# Designing a minibinder against a YCII-related domain-containing protein

The target is a YCII-related domain-containing protein from the Patescibacteria group.

Target sequence: MKFLVTYQMPHTGMDSWMQLPEEERKSQEAKMQSEWNAWMEQHKSAIVETAGVGKPKRITAAGVEDSRNDIMMYSFVEADSLEAAAEMFKDHPHFGIPEGWIEVMFVNKEIN

Starting binder: MSKEEVKKLKEEIKKLKEEIEKLYEEIEEIAGNKFGPDMAFITFAVNVALDNEDPKFMKLVIKYLKYKKKKFKEILKNQ

Backbone model:
Amino acid sequence: MKFLVTYQMPHTGMDSWMQLPEEERKSQEAKMQSEWNAWMEQHKSAIVETAGVGKPKRITAAGVEDSRNDIMMYSFVEADSLEAAAEMFKDHPHFGIPEGWIEVMFVNKEIN
Amino acid sequence: MSKEEVKKLKEEIKKLKEEIEKLYEEIEEIAGNKFGPDMAFITFAVNVALDNEDPKFMKLVIKYLKYKKKKFKEILKNQ
């Protein structure tokens, strides 16, 4: 079964992170990178892809405008159930980011 | 706040936005398809700064972007 995973952070969390002392922020950044690499290696057989996303556009009947949301990155992963997919992320390094959270949702493979 | 103070603040925010956007574009060009996790975080920090328009926060983000730009150049030079 395939699942969409979103890695999210509210703007207040980013503000808090940017206000950390510079040496602490650099140390946390290095730790985060190391833990992400280790987590990705541990779960590489289940991970289909992972990527960062850019600044969004919002499209409505009124047109196109610059927008924002809380999404930093996404993954597609494979697992036997939604609960099993969620358990993969229980101790994920993303929780080192202030106020960060992860959402996991089933991907319907057929629209027809 | 007076009308003159509001006008001066708006001009400061506009200049800070332009600097952030320029730095971000330079970083994107330097990074290419590399530094995926770093670029995701950088992109998000830029989005927050451009959205909330707080000059103190925007200045912190500018300092951060200048640091990351320098760091990316150093890493790529050693490859």

All structures and binding effects here are computed, so treat them as plausible estimates rather than measurements.

## Step 1

Problem: Binder Phe41 and Phe44 on helix 2 contact target Met14 and Met72, Asp51 pairs with target Arg68, and Phe57 on helix 3 touches target Met18. What do F41A, F44V, D51P and F57E do?

Solution: They are predicted to impair binding severely, so the starting design remains the parent. No reliable pose emerges. Smaller side chains probably leave hydrophobic gaps, and proline may distort the helix.

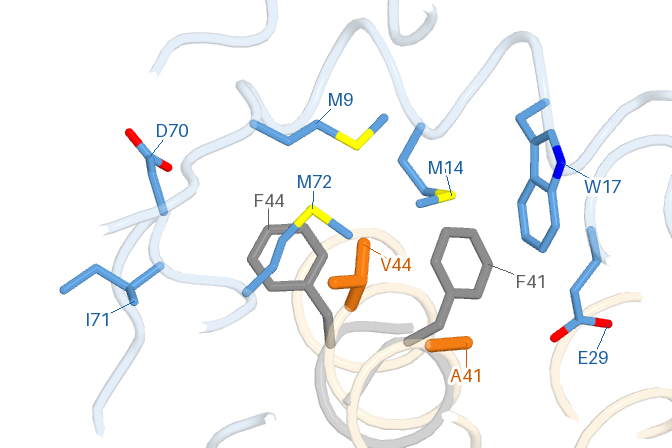
F44V and F41A near target Met14 and Met72, with old side chains gray, new ones orange and target residues blue. The close-ups each come from a single predicted structure, whose polar contacts are dashed; a bond that most other predictions lack is treated as absent in the text.

## Step 2

Problem: Binder Val48 rests against target His11 and Met14. How does V48T fare?

Solution: Predicted binding is essentially unchanged, and the parent stays. Threonine, similar in shape, keeps both contacts.

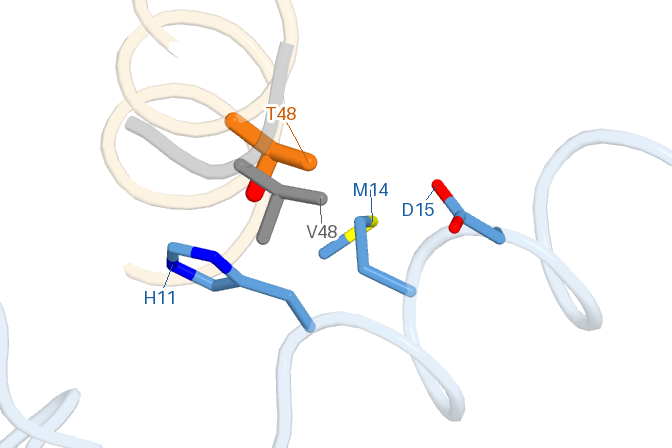
V48T beside target His11 and Met14.

## Step 3

Problem: Binder Asn47 touches target Lys55. What follows from N47L?

Solution: The variant is predicted to bind about equally well and is not kept. Leucine also touches the lysine, suggesting the amide is dispensable.

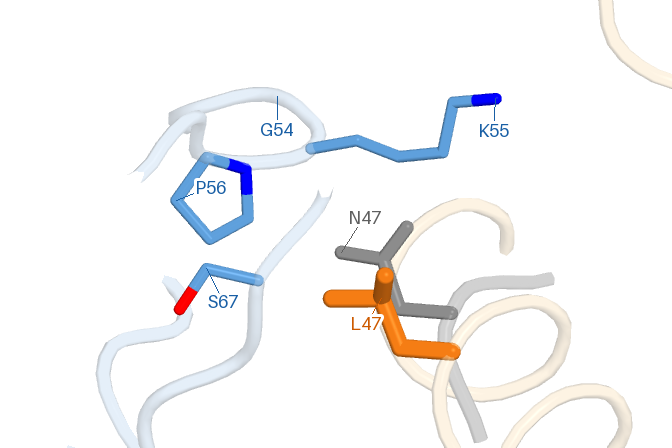
N47L near target Lys55.

## Step 4

Problem: What if N47G removes the side chain facing target Lys55 while V48T returns beside target His11 and Met14?

Solution: Predicted binding holds steady, and the parent is retained. Threonine keeps its contacts while glycine makes no lasting ones, so position 47 seems to contribute little.

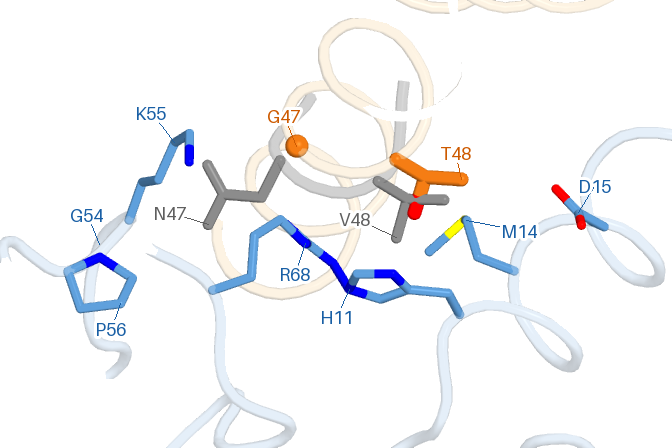
V48T and N47G near target His11, Met14 and Lys55.

## Step 5

Problem: On helix 3, binder Tyr64 touches target Met18 and hydrogen-bonds to target Glu29. What does Y64W do?

Solution: It is predicted to improve binding and becomes the parent. Tryptophan preserves both interactions and also packs against target Arg25 and Glu29. Its larger ring system probably covers more surface while still donating a hydrogen bond.

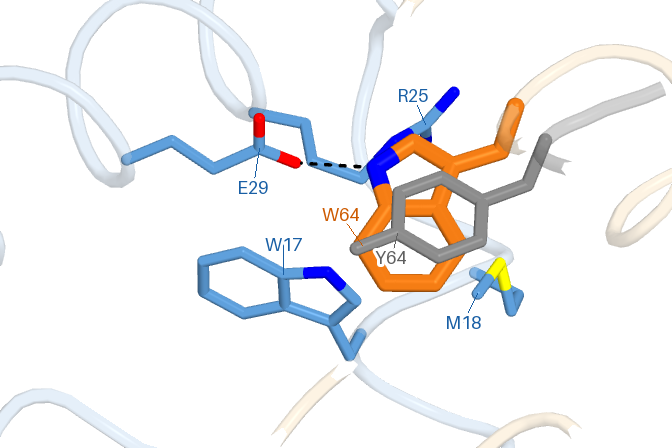
Y64W among target Met18, Arg25 and Glu29.

## Step 6

Problem: Binder Pro37 touches target Trp36, Ala45 meets target Met14, and Leu60 and Val61 contact target Met18. How do P37K, A45S, L60N and V61L fare?

Solution: The set is predicted to destabilize the complex and is dropped. Those contacts persist, and the lysine also reaches target Gln33. Polar serine and asparagine may suit the methionines poorly, though no substitution is isolated.

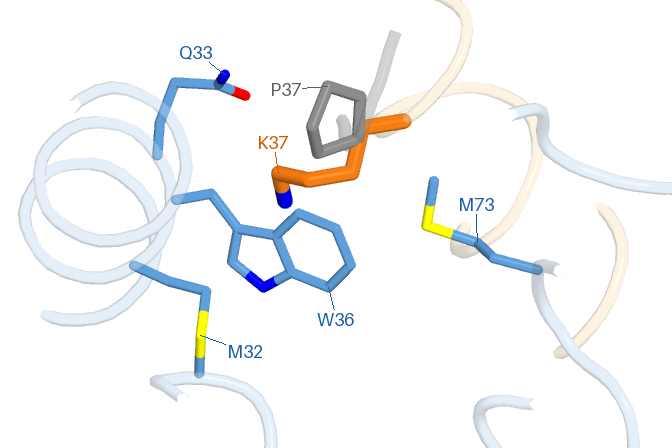
P37K near target Gln33 and Trp36.

## Step 7

Problem: Binder Phe44 sits among target Met9, Met14, Asp70, Ile71 and Met72. What does F44V do alone?

Solution: This variant is predicted to bind worse, so phenylalanine stays. Valine reaches only target Met14 and Met72, apparently underfilling the site.

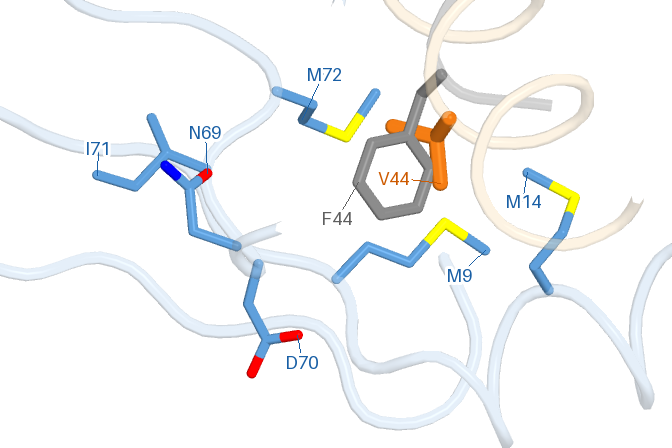
F44V among target Met9, Met14, Ile71 and Met72.

## Step 8

Problem: Binder Lys14 on helix 1 has no steady target contact, Pro37 touches target Trp36, Asp38 grazes target Gln33, and Trp64 covers target Met18, Arg25 and Glu29. What about K14E, P37G, D38M and W64R?

Solution: Together they are predicted to impair binding and are discarded. Glycine nearly loses target Trp36, while methionine touches target Glu29. Binder Arg64 forms a salt bridge with that glutamate but approaches target Arg25, so repulsion and lost packing may outweigh the gain.

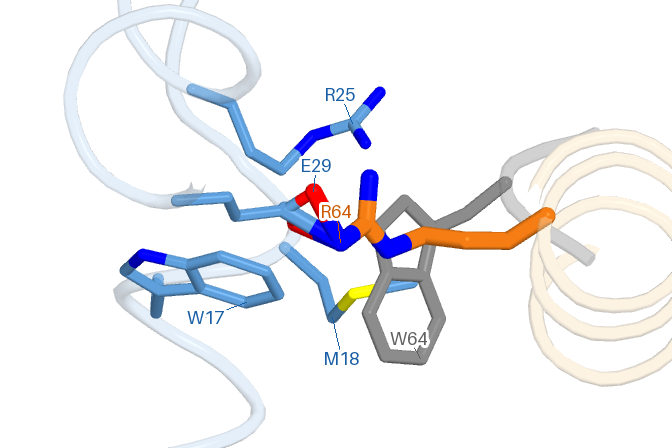
W64R near target Arg25 and Glu29.

## Step 9

Problem: Binder Asp51 forms a salt bridge with target Lys55 and touches target Arg68. What does D51H change?

Solution: Little changes in predicted binding, and the parent stays. Histidine keeps the arginine contact without the bridge, which therefore seems expendable.

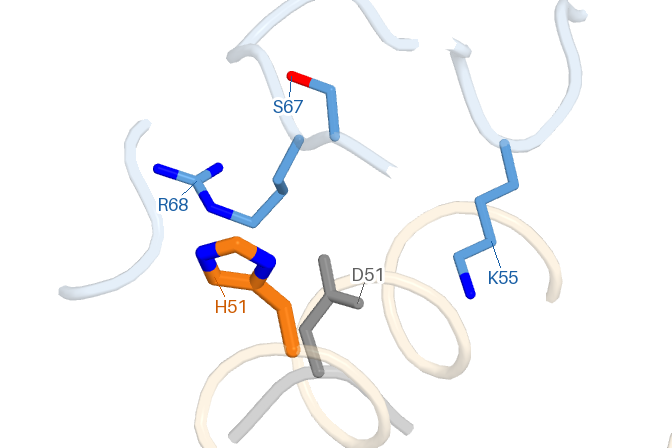
D51H beside target Lys55 and Arg68.

## Step 10

Problem: Binder Ala40 and Ala45 lie against target Met73 and Met14, respectively. How do A40I and A45V fare?

Solution: The pair is predicted to destabilize the complex, so both alanines remain. Isoleucine adds target Gly52, but binder Phe41 loses target Met72 and Ile97. The branched side chains may disturb the seating of helix 2.

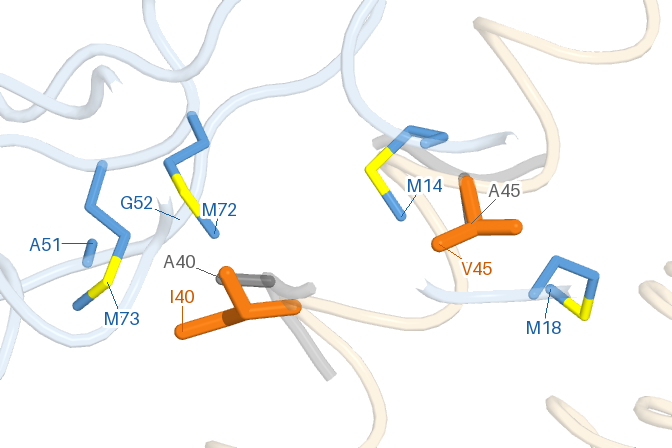
A40I and A45V near target Met14, Gly52 and Met73.

## Step 11

Problem: Binder Ala45 touches target Met14, and Leu60 touches target Met18. What follows from A45L and L60I?

Solution: Predicted binding is comparable, and neither is kept. Both new residues also reach target Trp17, but binder Phe41 and Phe44 lose some packing, perhaps cancelling the benefit.

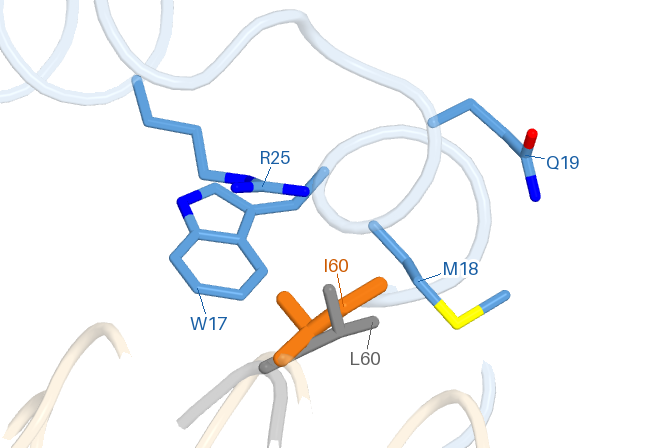
L60I beside target Trp17 and Met18.

## Step 12

Problem: Binder Trp64 contacts target Met18, Arg25 and Glu29. What does W64V do?

Solution: It is predicted to impair binding, so tryptophan stays. Valine retains only the methionine contact, consistent with a need for reach and a hydrogen-bond donor here.

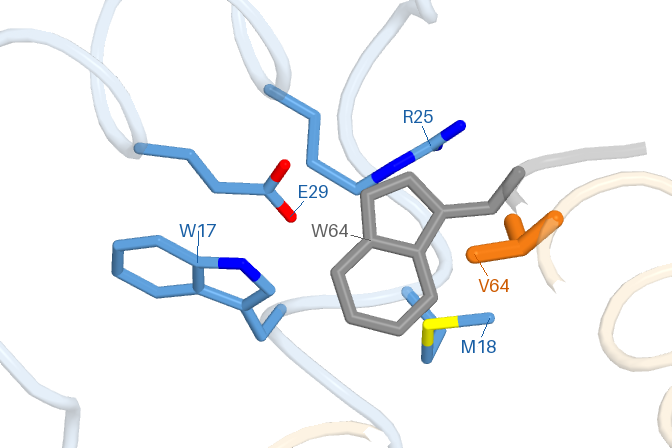
W64V near target Met18, Arg25 and Glu29.

## Step 13

Problem: Binder Asn47 touches target Lys55, and Lys63 pairs with target Glu22. How do N47Y and K63R fare?

Solution: The complex is predicted to be about as stable, leaving the parent in place. Arginine preserves the salt bridge. Tyrosine spreads over target Gly54, Lys55, Pro56 and Arg68 and hydrogen-bonds to the backbone of target Asn69. These contacts do not explain the unchanged outcome.

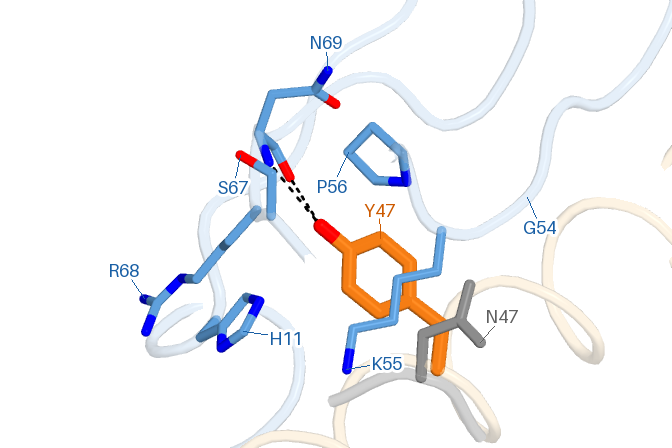
N47Y near target Lys55, Pro56, Arg68 and Asn69.

## Step 14

Problem: Binder Asn52 on helix 2 hydrogen-bonds to target His11, and binder Lys68 on helix 3 pairs with target Glu29. What do N52Y and K68R do?

Solution: They are predicted to improve binding greatly, giving a new parent. Tyrosine lies against target His11 and Asp15 and hydrogen-bonds to the histidine's backbone. Arginine keeps the salt bridge and adds packing against the glutamate. Either broader contact, or both, could be responsible.

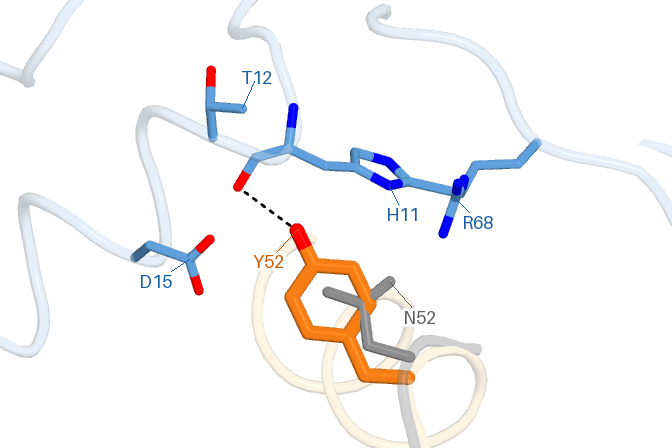
N52Y beside target His11 and Asp15.

## Step 15

Problem: Binder Asn33 in a loop and Lys56 on helix 3 lack steady target contacts. Val48 touches target His11 and Met14, and Phe57 touches target Met14, Asp15 and Met18. What about N33D, V48I, K56E and F57N?

Solution: This combination is predicted to bind better and becomes the parent. Isoleucine keeps valine's partners, asparagine only grazes target Asp15 and Met18, and neither new acid makes steady contact. Isoleucine may fill its site more snugly, but the contacts leave the cause unclear.

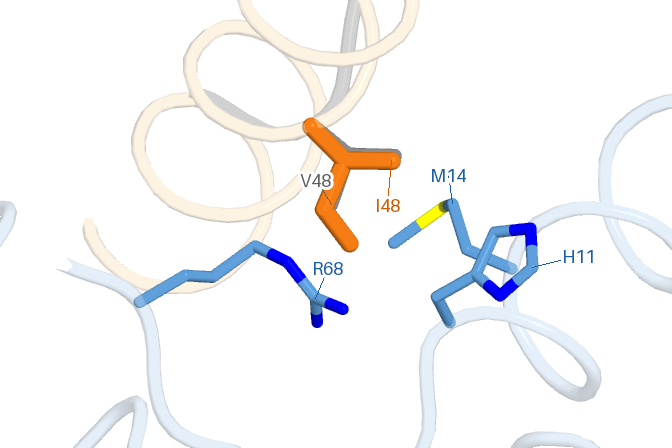
V48I beside target His11 and Met14.

## Step 16

Problem: Binder Arg68 packs and pairs with target Glu29. What does R68G do?

Solution: It is predicted to destabilize the complex sharply and is dropped. Glycine makes no lasting contact. Losing the charge pair probably matters, and glycine may also loosen helix 3.

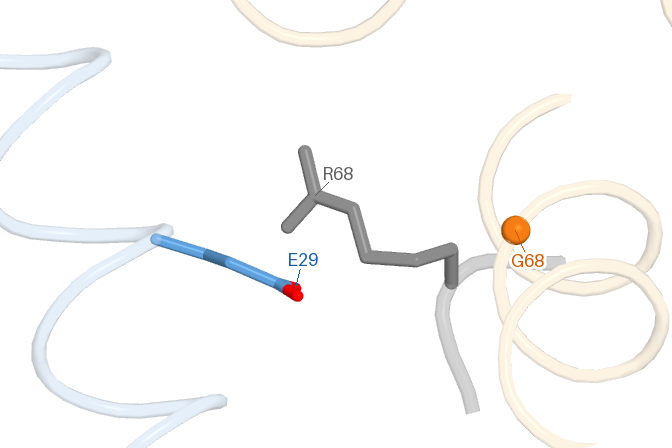
R68G opposite target Glu29.

## Step 17

Problem: Binder Leu60 rests on target Met18. How does L60F fare?

Solution: The variant is predicted to bind worse, so leucine stays. Phenylalanine touches target Met18 and Arg25 while binder Trp64 loses both, suggesting that the rings compete for space.

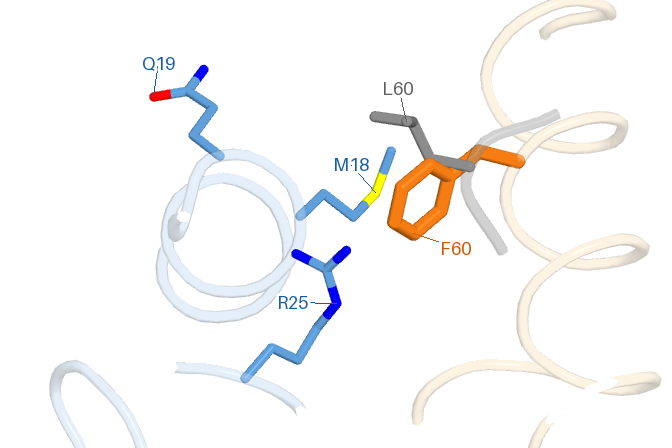
L60F near target Met18 and Arg25.

## Step 18

Problem: Binder Asp38 hydrogen-bonds to target Gln33, and Tyr67 lies against target Lys26. What follows from D38T and Y67D?

Solution: They are predicted to impair binding and are not kept. Both interactions disappear, and binder Asp67 sits near target Glu22, where like charges probably add a penalty.

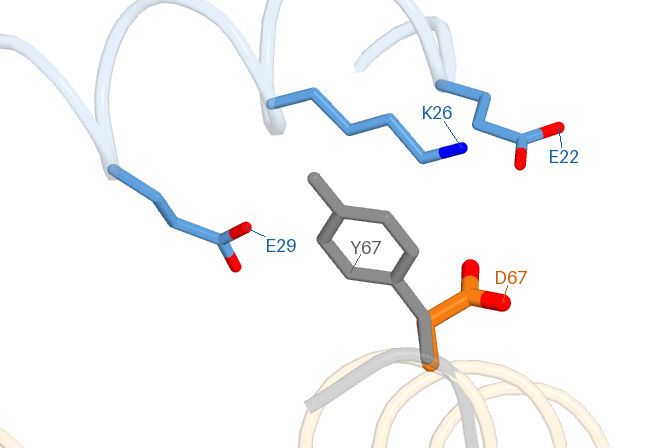
Y67D near target Glu22 and Lys26.

## The resulting design

The parent from step 15 is the best overall, predicted to bind far better than the start. It carries N33D, V48I, N52Y, K56E, F57N, Y64W and K68R.

Final binder: MSKEEVKKLKEEIKKLKEEIEKLYEEIEEIAGDKFGPDMAFITFAVNIALDYEDPENMKLVIKWLKYRKKKFKEILKNQ

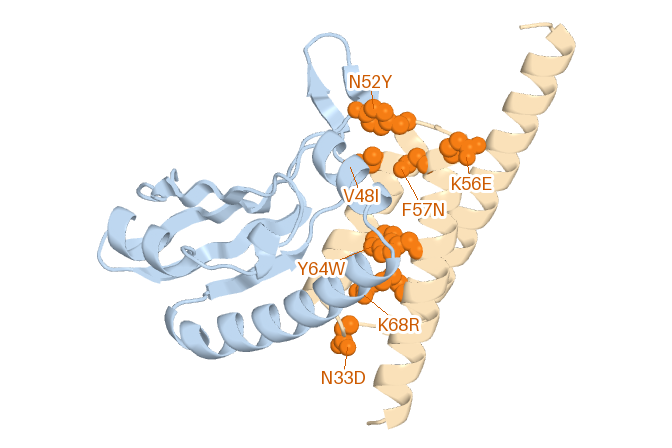
The final complex, with the target pale blue, the binder pale orange and side chains that differ from the start as orange spheres.

## What this target wants

On binder helix 2, the predictions favor large hydrophobic rings, Phe41 and Phe44, against target Met9, Met14 and Met72, although only Phe44 is tested alone. Binder Ile48 and Tyr52, both beside target His11, belong to favorable combinations, while positions 47 and 51 tolerate some variety.

On helix 3, they favor a broad, hydrogen-bonding Trp64 and a positive Arg68, both engaging target Glu29, with a medium aliphatic residue at 60 against target Met18.

They disfavor shrinking binder positions 44 and 64 to valine, removing the side chain at 68, and placing phenylalanine at 60. Less directly, combined substitutions argue against branched bulk at 40 and 45 together, polar residues at 45 and 60, and like charges near target Arg25 or Glu22.